# Minibinder mutations at the PurS interface

The target was the bacterial phosphoribosylformylglycinamidine synthase subunit PurS.

Target sequence: MTTQADGAKRWLAQVYVSLKPAVNDPQGLAVRDGLHMLGYDEVDGVRVGKYLTLTLSAPDQATAEARVAAMCEQLLANPVMERYEFQVSEADGEAQPRGEG

Starting binder sequence: SDYIRIVVYKADKAREELEEALEKVKDYLTEEEIKKIREAVDEALENVDDIGLKPKGKTYTLSSGRTLALFSDYYPEGGVLRIVLIVRN

Backbone model:
């Protein structure tokens, strides 16, 4: 049991947003064509997406994850065309330090 | 604090979807705020070819002092233009 269970904690969320597999990706096709012009003919396809890193305060990881999922649903990903994945880890942030023990 | 969130998804029906959404929240917005929301959506529609997959955001200060934020992205396949509007005190 950690004696460092202070108030709100700081979290890092790494959010990966991509087009659903069946969605055409014109930007990815253009990048692939550019790679072919540079001699990388082995590249069959390119998919372009978004990578977002967020820092946030929450009392525990489950709360942080729920808030990040809501952010994805409400703004970070377009639910018609995109999917998202994220990972949440504790950041050694400026959360309230522990009391003297 | 409270906020109002409006989302429209179809480029060819964006104004119709906007009016339906505004009807649900009109009691919480002034007539001038509604006018500015319509103008912001019209501007996004005029620039749809420039939106692409990168989120674009604009903010406006409303005469009430509230902030209107508009975020948009466009997916030509299927005709999806997502516009997310947020009004907050």
């Amino acid at each position: 049991m950690t004696t460092q269970a202070d108030g709100a904690k700081r979290w890092l969320a790494q959010v990966y947003v991509s087009l659903k597999p069946a969605v055409n990706d014109p930007q990815g096709l253009a990048v692939r064509d550019g790679l072919h012009m540079l001699g990388y003919d082995e590249v069959d396809g390119v998919r372009v997406g978004k990578y977002l890193t967020l820092t946030l305060s929450a009392p525990d990881q489950a709360t942080a994850e729920a808030r990040v999922a809501a952010m994805c649903e409400q703004l970070l990903a377009n639910p018609v065309m995109e999917r998202y994945e994220f990972q949440v880890s504790e950041a050694d942030g400026e959360a309230q330090p522990r009391g003297e023990g | 604090s409270d906020y109002i969130r409006i989302v429209v998804y179809k480029a060819d029906k964006a104004r119709e979807e906007l009016e339906e959404a505004l009807e649900k929240v009109k009691d919480y917005l002034t007539e001038e705020e509604i006018k500015k929301i319509r103008e912001a959506v019209d501007e996004a529609l005029e620039n749809v070819d420039d939106i692409g997959l990168k989120p674009k955001g604009k903010t406006y200060t409303l005469s009430s002092g509230r902030t209107l934020a508009l975020f948009s992205d466009y997916y030509p396949e299927g005709g999806v233009l997502r516009i997310v509007l947020i009004v907050r005190n």

All structures and binding effects described here came from computation, and none was measured.

## The binder's third strand and the surface around target Asn78

Basically, Asp73Ala/Tyr75Glu pushed predicted binding downward from the starting design. On the binder's third strand, Asp73 had hydrogen-bonded to target Asn78, while Tyr75 had lain against target Leu19, Asn78, Met81 and Glu82 and hydrogen-bonded to that glutamate. The mutant could not be placed reliably. Alanine cannot form the aspartate's bond, and glutamate would bring negative charge to a partly greasy, partly acidic patch, so either mutation could have hurt.

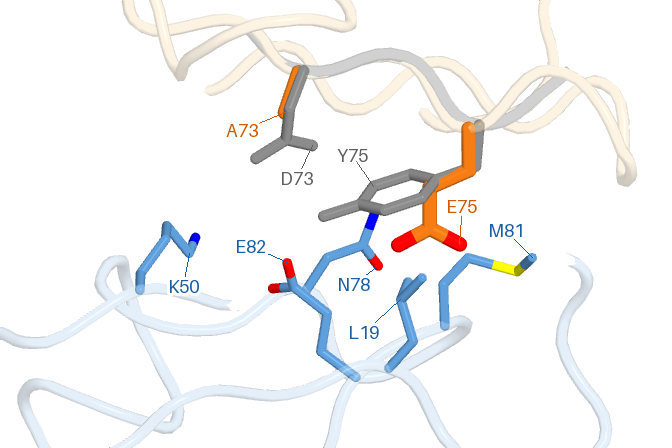
Tyr75Glu and Asp73Ala laid onto the earlier design's pose, with old side chains gray, new ones orange, and target Leu19, Lys50, Asn78, Met81 and Glu82 blue. Here and below, any dashes link polar atoms that lie close in one sampled model; the text follows the consensus of the predictions, so the two can differ.

Mutant Tyr75Ile/Val84Asn showed diminished binding in the predictions, and the starting design stayed ahead. Binder Val84, on the fourth strand, had rested on target Leu75, a hydrophobic partner poorly suited to asparagine. Isoleucine kept binder position 75 nonpolar but lacked the broad face of a ring. With no dependable bound structure, both explanations remained inferences.

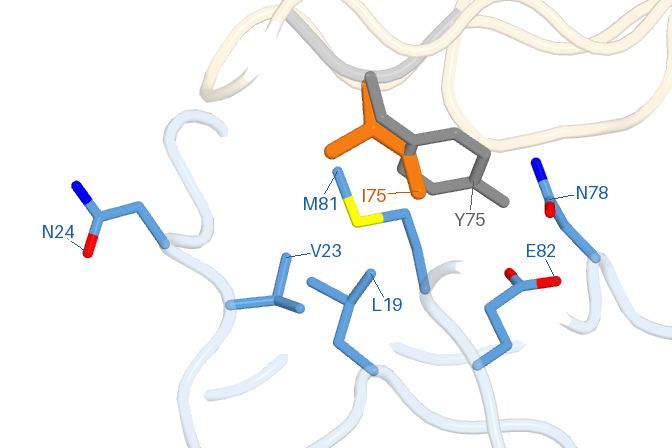
Tyr75Ile with target Leu19, Val23, Asn24, Asn78, Met81 and Glu82.

The bottom line on Tyr75Phe was essentially unaffected predicted binding, and tyrosine was retained. Phenylalanine kept the ring and removed only the hydroxyl that had bonded to target Glu82. This suggested that the bond contributed little, although the mutant's placement was too uncertain to confirm that the ring sat as before.

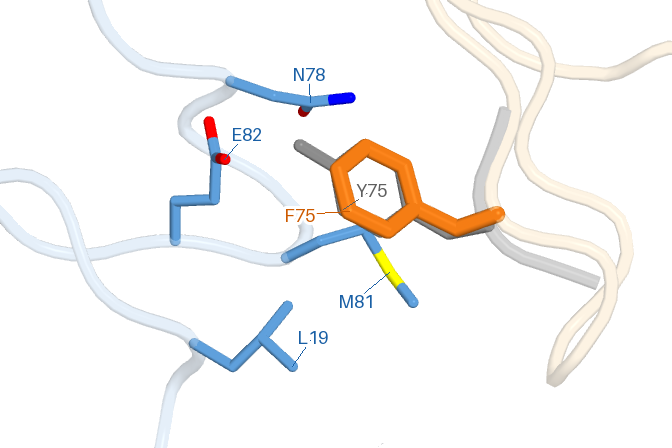
Tyr75Phe with target Leu19, Asn78, Met81 and Glu82.

When Tyr3Glu/Asp73Gln was introduced into the starting design, modelled binding declined, and the pair was dropped. Binder Tyr3, in a loop near the N-terminus, had hydrogen-bonded to target Gln74. Glutamine at binder position 73 removed a negative charge close to target Glu82, but its extra length may have spoiled the bond to target Asn78. No trustworthy complex emerged to show what either new side chain did.

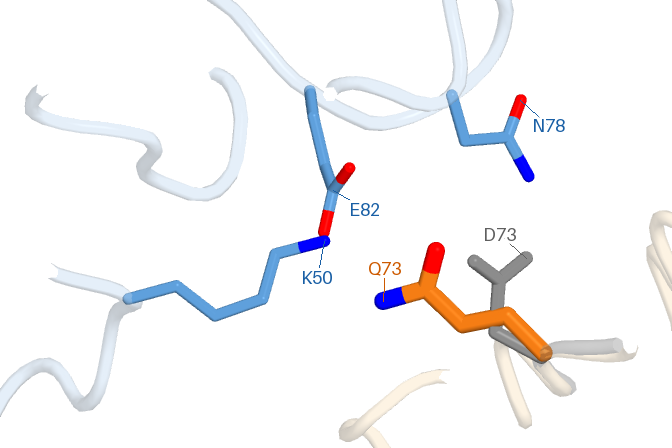
Asp73Gln laid onto the earlier design's pose, with target Lys50, Asn78 and Glu82.

## The loop and strand facing target Lys50 and Glu82

Under Lys54Asp/Pro55Leu, the predicted interface became stronger, and this mutant became the best design so far. In this binder loop, Lys54 had made no lasting contact and Pro55 had leaned on target Lys50. Afterward, Asp54 grazed that lysine and Leu55 settled against target Leu75, which binder Phe71 and Val84 also contacted. Fuller burial of the target leucine and a more suitable charge near the lysine were both plausible gains, but they were not tested separately.

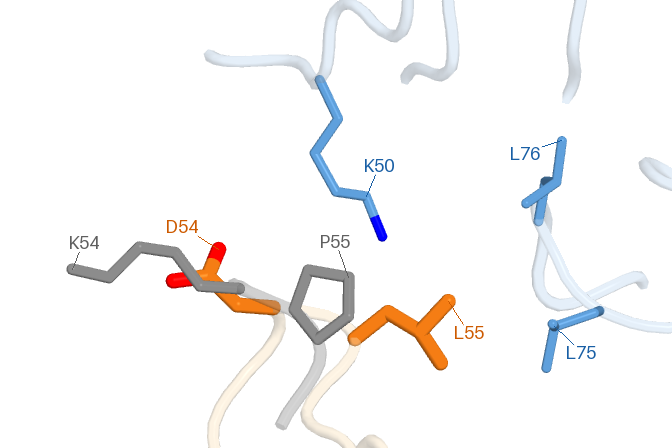
Pro55Leu and Lys54Asp with target Lys50, Leu75 and Leu76.

Asp54Tyr/Asp73His pushed computed binding sharply downward from that design, so both aspartates stayed. Binder Asp54 had only brushed target Lys50, whereas Asp73 had both nestled against target Asn78 and hydrogen-bonded to it. A histidine ring may have fitted that close contact badly, and tyrosine gave up the charge near the lysine. The mutant had no reliable placement against which to check either idea.

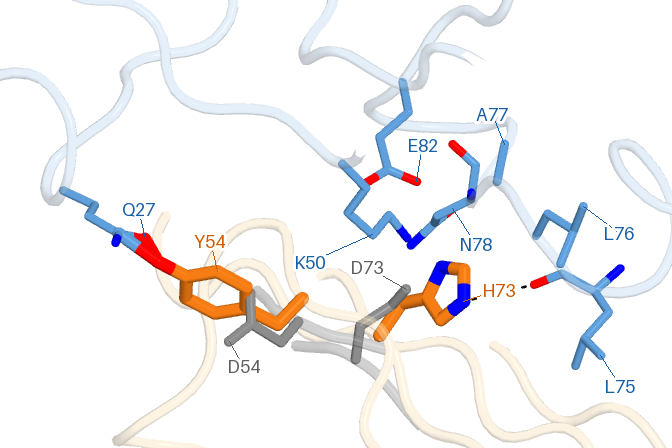
Asp73His and Asp54Tyr with target residues including Lys50, Leu75, Asn78 and Glu82.

Mutant Tyr75Phe, now made alongside Asp54 and Leu55, preserved predicted binding. This time the phenylalanine could be seen against target Leu19, Asn78, Met81 and Glu82, the same residues that tyrosine had covered, without the hydrogen bond to Glu82. The ring's packing therefore appeared to matter more than the hydroxyl. With nothing gained, Tyr75 was carried forward.

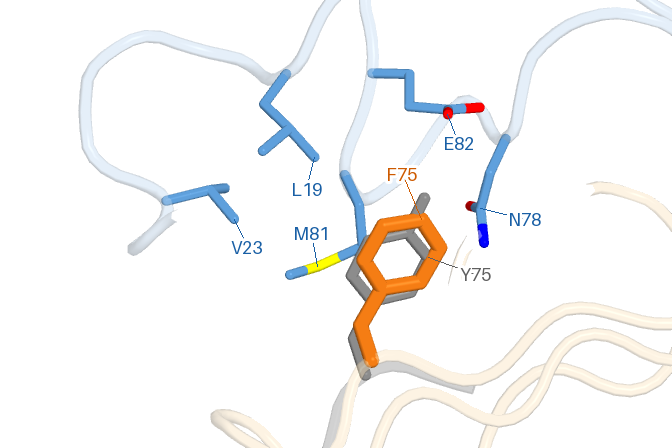
Tyr75Phe with target Leu19, Val23, Asn78, Met81 and Glu82.

## The binder's sheet along target Gln74 to Met81

The bottom line on Val80Pro was poorer predicted binding, and valine stayed. Proline on the binder's fourth strand still touched target Val80 and Met81, as valine had. Nearby, however, binder Glu77 lost both its hydrogen bond and its packing with target Asn24. Proline restricts the backbone and lacks an amide hydrogen, so it probably disturbed the strand and the loop leading into it.

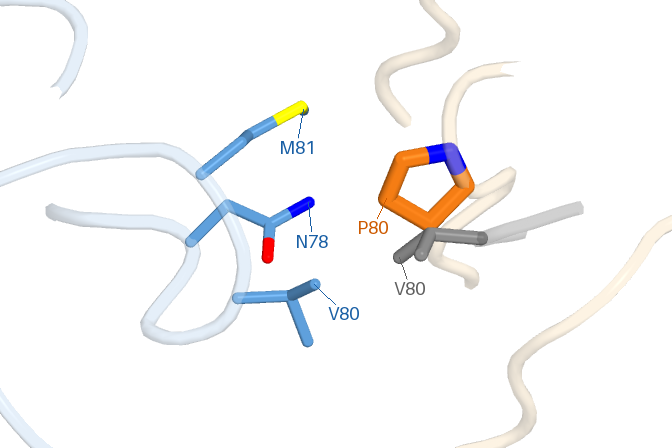
Binder Val80Pro with target Asn78, Val80 and Met81.

When Lys56Val/Arg82Asn went into the best design so far, modelled binding declined steeply, and neither mutation was kept. Binder Lys56, on the second strand, had no consistent target contact. Arg82, on the fourth, had lain along target Asn78 and hydrogen-bonded to the backbone of target Leu75 and Ala77. Asparagine was probably too short to reach those carbonyls, though the mutant's placement was unresolved and an effect of Val56 could not be excluded.

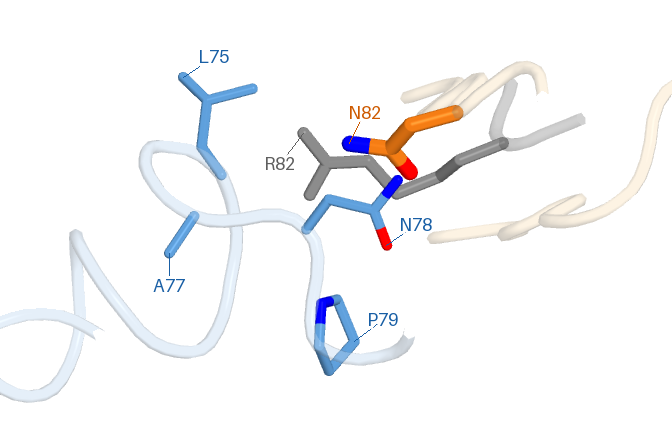
Arg82Asn with target Leu75, Ala77, Asn78 and Pro79.

Under Arg5His/Phe71Trp, the computed interface became much weaker, and the mutant was set aside. Binder Arg5, on the first strand, had pressed against target Gln74 and bonded to its backbone, while Phe71, on the third, had covered target Leu75. Histidine lacks arginine's reach, and tryptophan may have crowded the hydrophobic cluster. No credible bound arrangement was available to distinguish these possibilities.

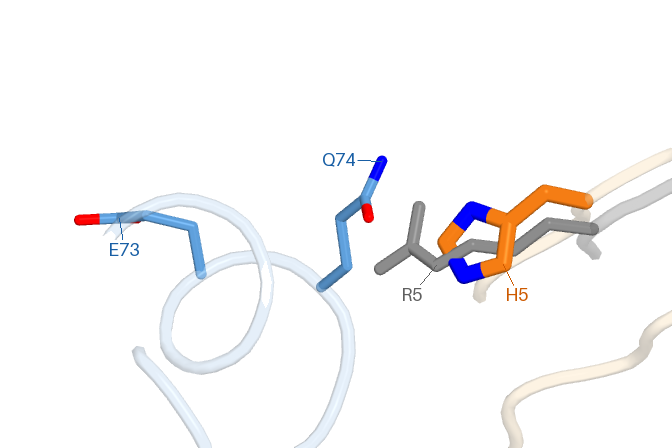
Arg5His with target Glu73 and Gln74.

Arg5Trp/Glu77Phe drove predicted binding far downward and was also discarded. Large aromatics replaced the binder's hydrogen-bonding partners for the target Gln74 backbone and for target Asn24, and the mutant found no well-defined position. Losing Arg5 was common to this mutant and the previous one, which pointed to its importance without isolating it.

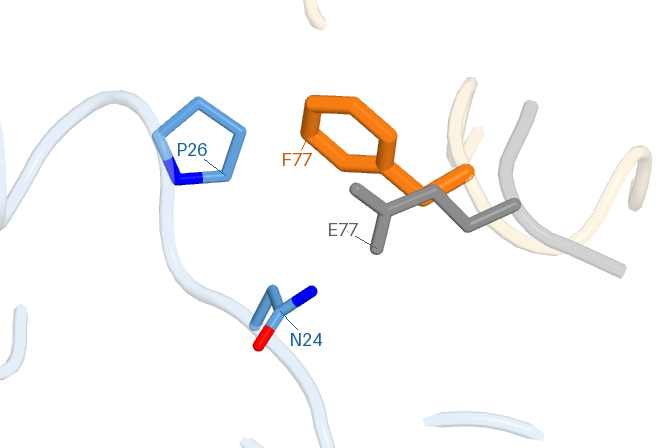
Glu77Phe with target Asn24 and Pro26.

## Target Val80 and Met81, and the surrounding contacts

Mutant Leu53Pro/Val80Trp showed enhanced binding in the predictions and became the best design so far. Binder loop residue Leu53 had by then only skimmed target Lys50 and Glu82, whereas Pro53 made a backbone hydrogen bond to that lysine. Binder Trp80 met the same target Val80 and Met81 as valine had. Proline may have held its carbonyl in a useful orientation, and tryptophan may have buried more surface, but their shares were unknown.

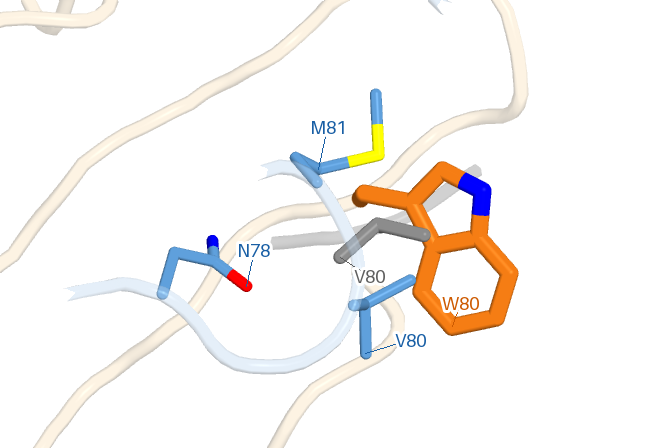
Binder Val80Trp with target Asn78, Val80 and Met81.

For Asp54Tyr/Trp80Ser, the bottom line was much poorer predicted binding, and the pair was rejected. Binder Tyr54 lay more fully against target Lys50 than aspartate had, but offered no complementary charge. Binder Ser80 still reached target Met81 and lost target Val80. A small polar side chain probably left that hydrophobic patch underfilled, and the lost charge may have added to the cost.

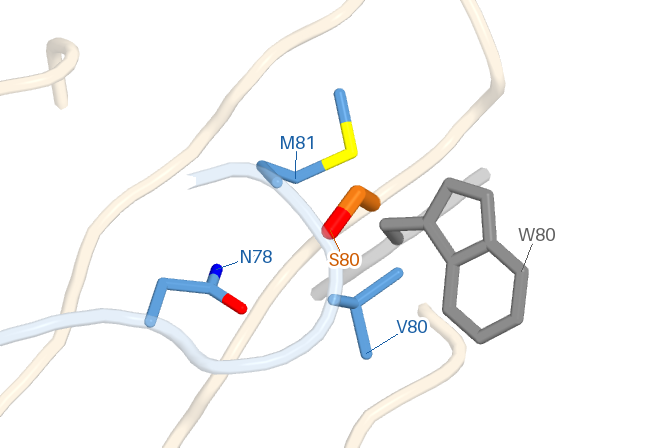
Binder Trp80Ser with target Asn78, Val80 and Met81.

When Leu55Met/Tyr75Glu was introduced, computed binding fell heavily, leaving the best design so far unchanged. Binder Leu55 had rested on target Leu75, and binder Tyr75 had spanned target Leu19, Met81 and Glu82. The new contacts could not be assigned with confidence. Methionine is a fairly conservative replacement, so suspicion fell more on exchanging the ring for a carboxylate beside target Glu82, although Tyr75Glu was never tested alone.

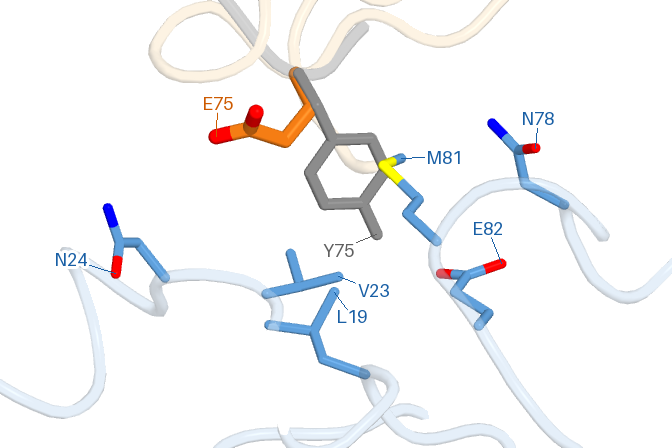
Tyr75Glu with target Leu19, Val23, Asn24, Asn78, Met81 and Glu82.

Under Glu77Asp/Trp80Val, the modelled interface became stronger, and both mutations were carried forward. The shorter binder Asp77 gave up the hydrogen bond to target Asn24 and only lightly touched Asn24 and Pro26. The restored valine maintained contact with target Val80 and Met81. These contacts did not explain the gain, but the outcome indicated that neither tryptophan's bulk nor the glutamate's bond was required.

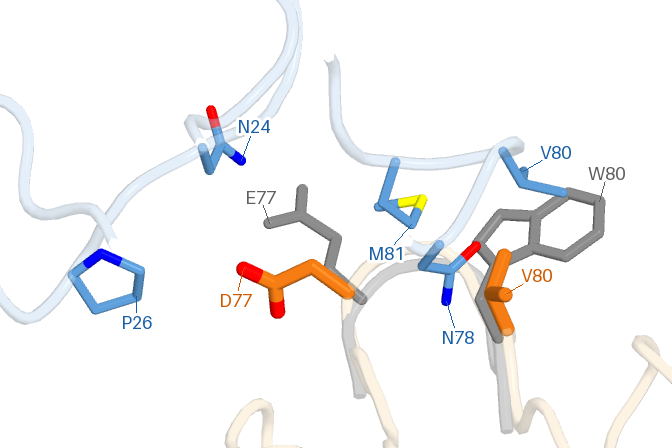
Binder Trp80Val and Glu77Asp with target Asn24, Pro26, Asn78, Val80 and Met81.

Tyr9Trp/Leu55Val sent predicted binding sharply downward and was not adopted. Binder loop residue 9 lay against target Pro79 and Val80 with either ring. Binder Val55, however, merely grazed target Lys50, Leu75 and Leu76, where leucine had made solid contact with Leu75. Valine's shorter reach was the more visible defect, though tryptophan could have carried a cost of its own.

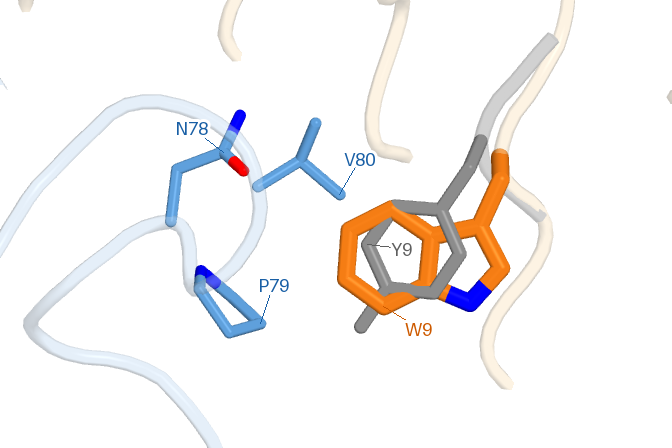
Tyr9Trp with target Asn78, Pro79 and Val80.

Mutant Tyr3Phe/Asp73Tyr had greatly diminished computed binding and was passed over. Phenylalanine lacked the hydroxyl with which binder Tyr3 could bond to target Gln74, and tyrosine put a large ring where binder Asp73 had fitted against target Asn78. No convincing complex was obtained. Every replacement of Asp73 had accompanied a loss, suggesting that its compact fit outweighed repulsion from target Glu82, but each had come with a second mutation.

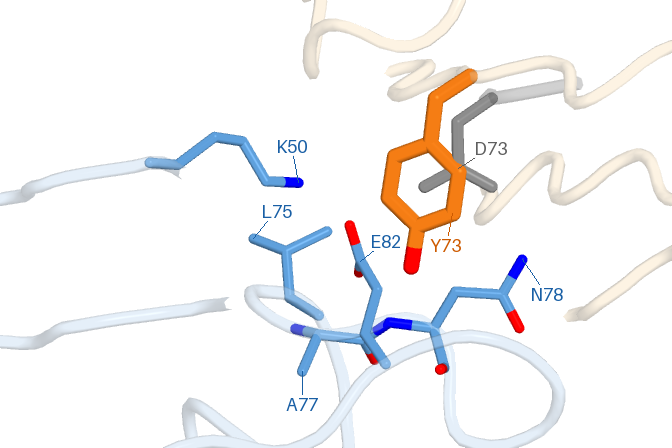
Asp73Tyr with target Lys50, Leu75, Ala77, Asn78 and Glu82.

## The binder loop beside target Asn24

The bottom line on Asp77Pro/Val80Ala was far poorer predicted binding, so neither mutation was retained. Binder Pro77 lost the aspartate's light contact with target Asn24 and Pro26, while binder Ala80 still touched target Val80 and Met81. A new hydrogen bond from binder Tyr75 to target Lys50 did not compensate. The contact changes seemed small for such a loss; a distorted loop or thinner hydrophobic coverage might have been responsible.

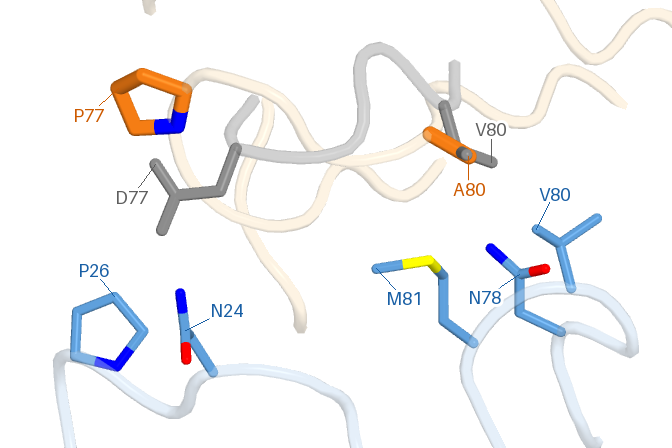
Binder Val80Ala and Asp77Pro with target Asn24, Pro26, Asn78, Val80 and Met81.

When Gly78Tyr was introduced into the best design so far, predicted binding improved, and the mutation was kept. Binder Gly78, in the loop between the third and fourth strands, had made no stable target contact. Tyrosine lay against target Val23 and Met81 and hydrogen-bonded to the backbone of target Asn24. As the sole mutation it could be credited with the gain, probably because its ring extended the hydrophobic interface while its hydroxyl found a polar partner.

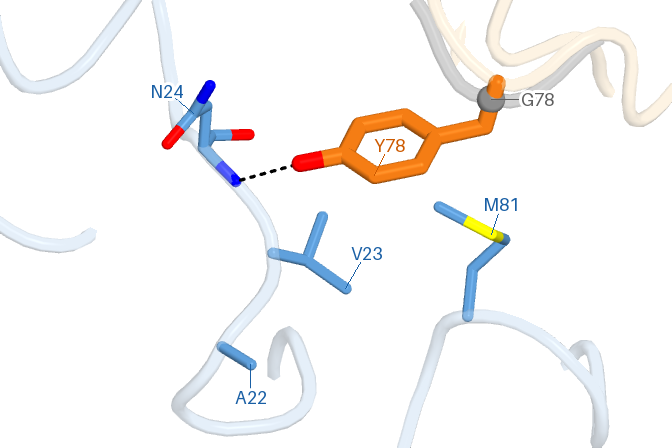
Gly78Tyr with target Ala22, Val23, Asn24 and Met81.

## The whole interface

The Gly78Tyr mutant was the best design overall, with a confidently modelled interface and far better predicted binding than the start. It differed from the starting sequence by Leu53Pro/Lys54Asp/Pro55Leu/Glu77Asp/Gly78Tyr.

Final binder sequence: SDYIRIVVYKADKAREELEEALEKVKDYLTEEEIKKIREAVDEALENVDDIGPDLKGKTYTLSSGRTLALFSDYYPDYGVLRIVLIVRN

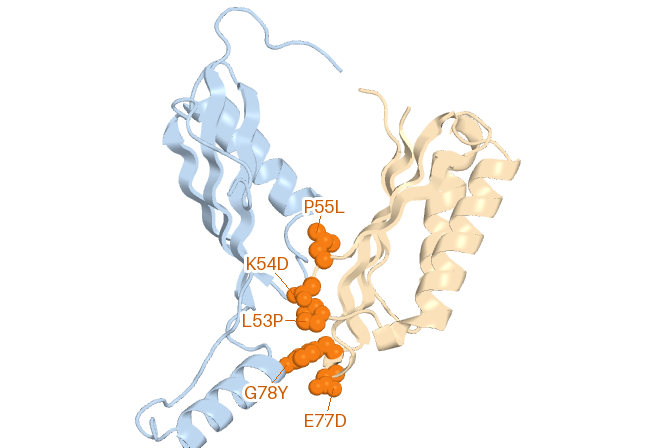
The whole final complex, with the target pale blue, the binder pale orange and the side chains that differ from the start shown as orange spheres.

The predictions favored a binder that covered the target's exposed hydrophobic residues. Binder Leu55, Phe71 and Val84 gathered around target Leu75, and binder Tyr9 covered target Pro79 and Val80. Binder position 75 suited an aromatic ring, either tyrosine or phenylalanine, over target Leu19 and Met81, and binder Tyr78 extended that coverage to target Val23. At binder position 80, valine was sufficient and tryptophan was accommodated.

The favored polar contacts came from long arginines at binder positions 5 and 82 reaching the target backbone, a compact Asp73 against target Asn78, and Tyr3 bonding to target Gln74. Binder Pro53 and Asp54 faced target Lys50, and Asp77 sat beside target Asn24, although each of these arrived as half of a pair.

The predictions argued most directly against proline at binder position 80. With the caution due to paired mutations, they also disfavored serine or alanine there, glutamate or isoleucine at 75, valine at 55, asparagine at 84, tyrosine at 54, proline or phenylalanine at 77, tryptophan at 9 or 71, and the replacements tried for binder Tyr3, Arg5, Asp73 and Arg82.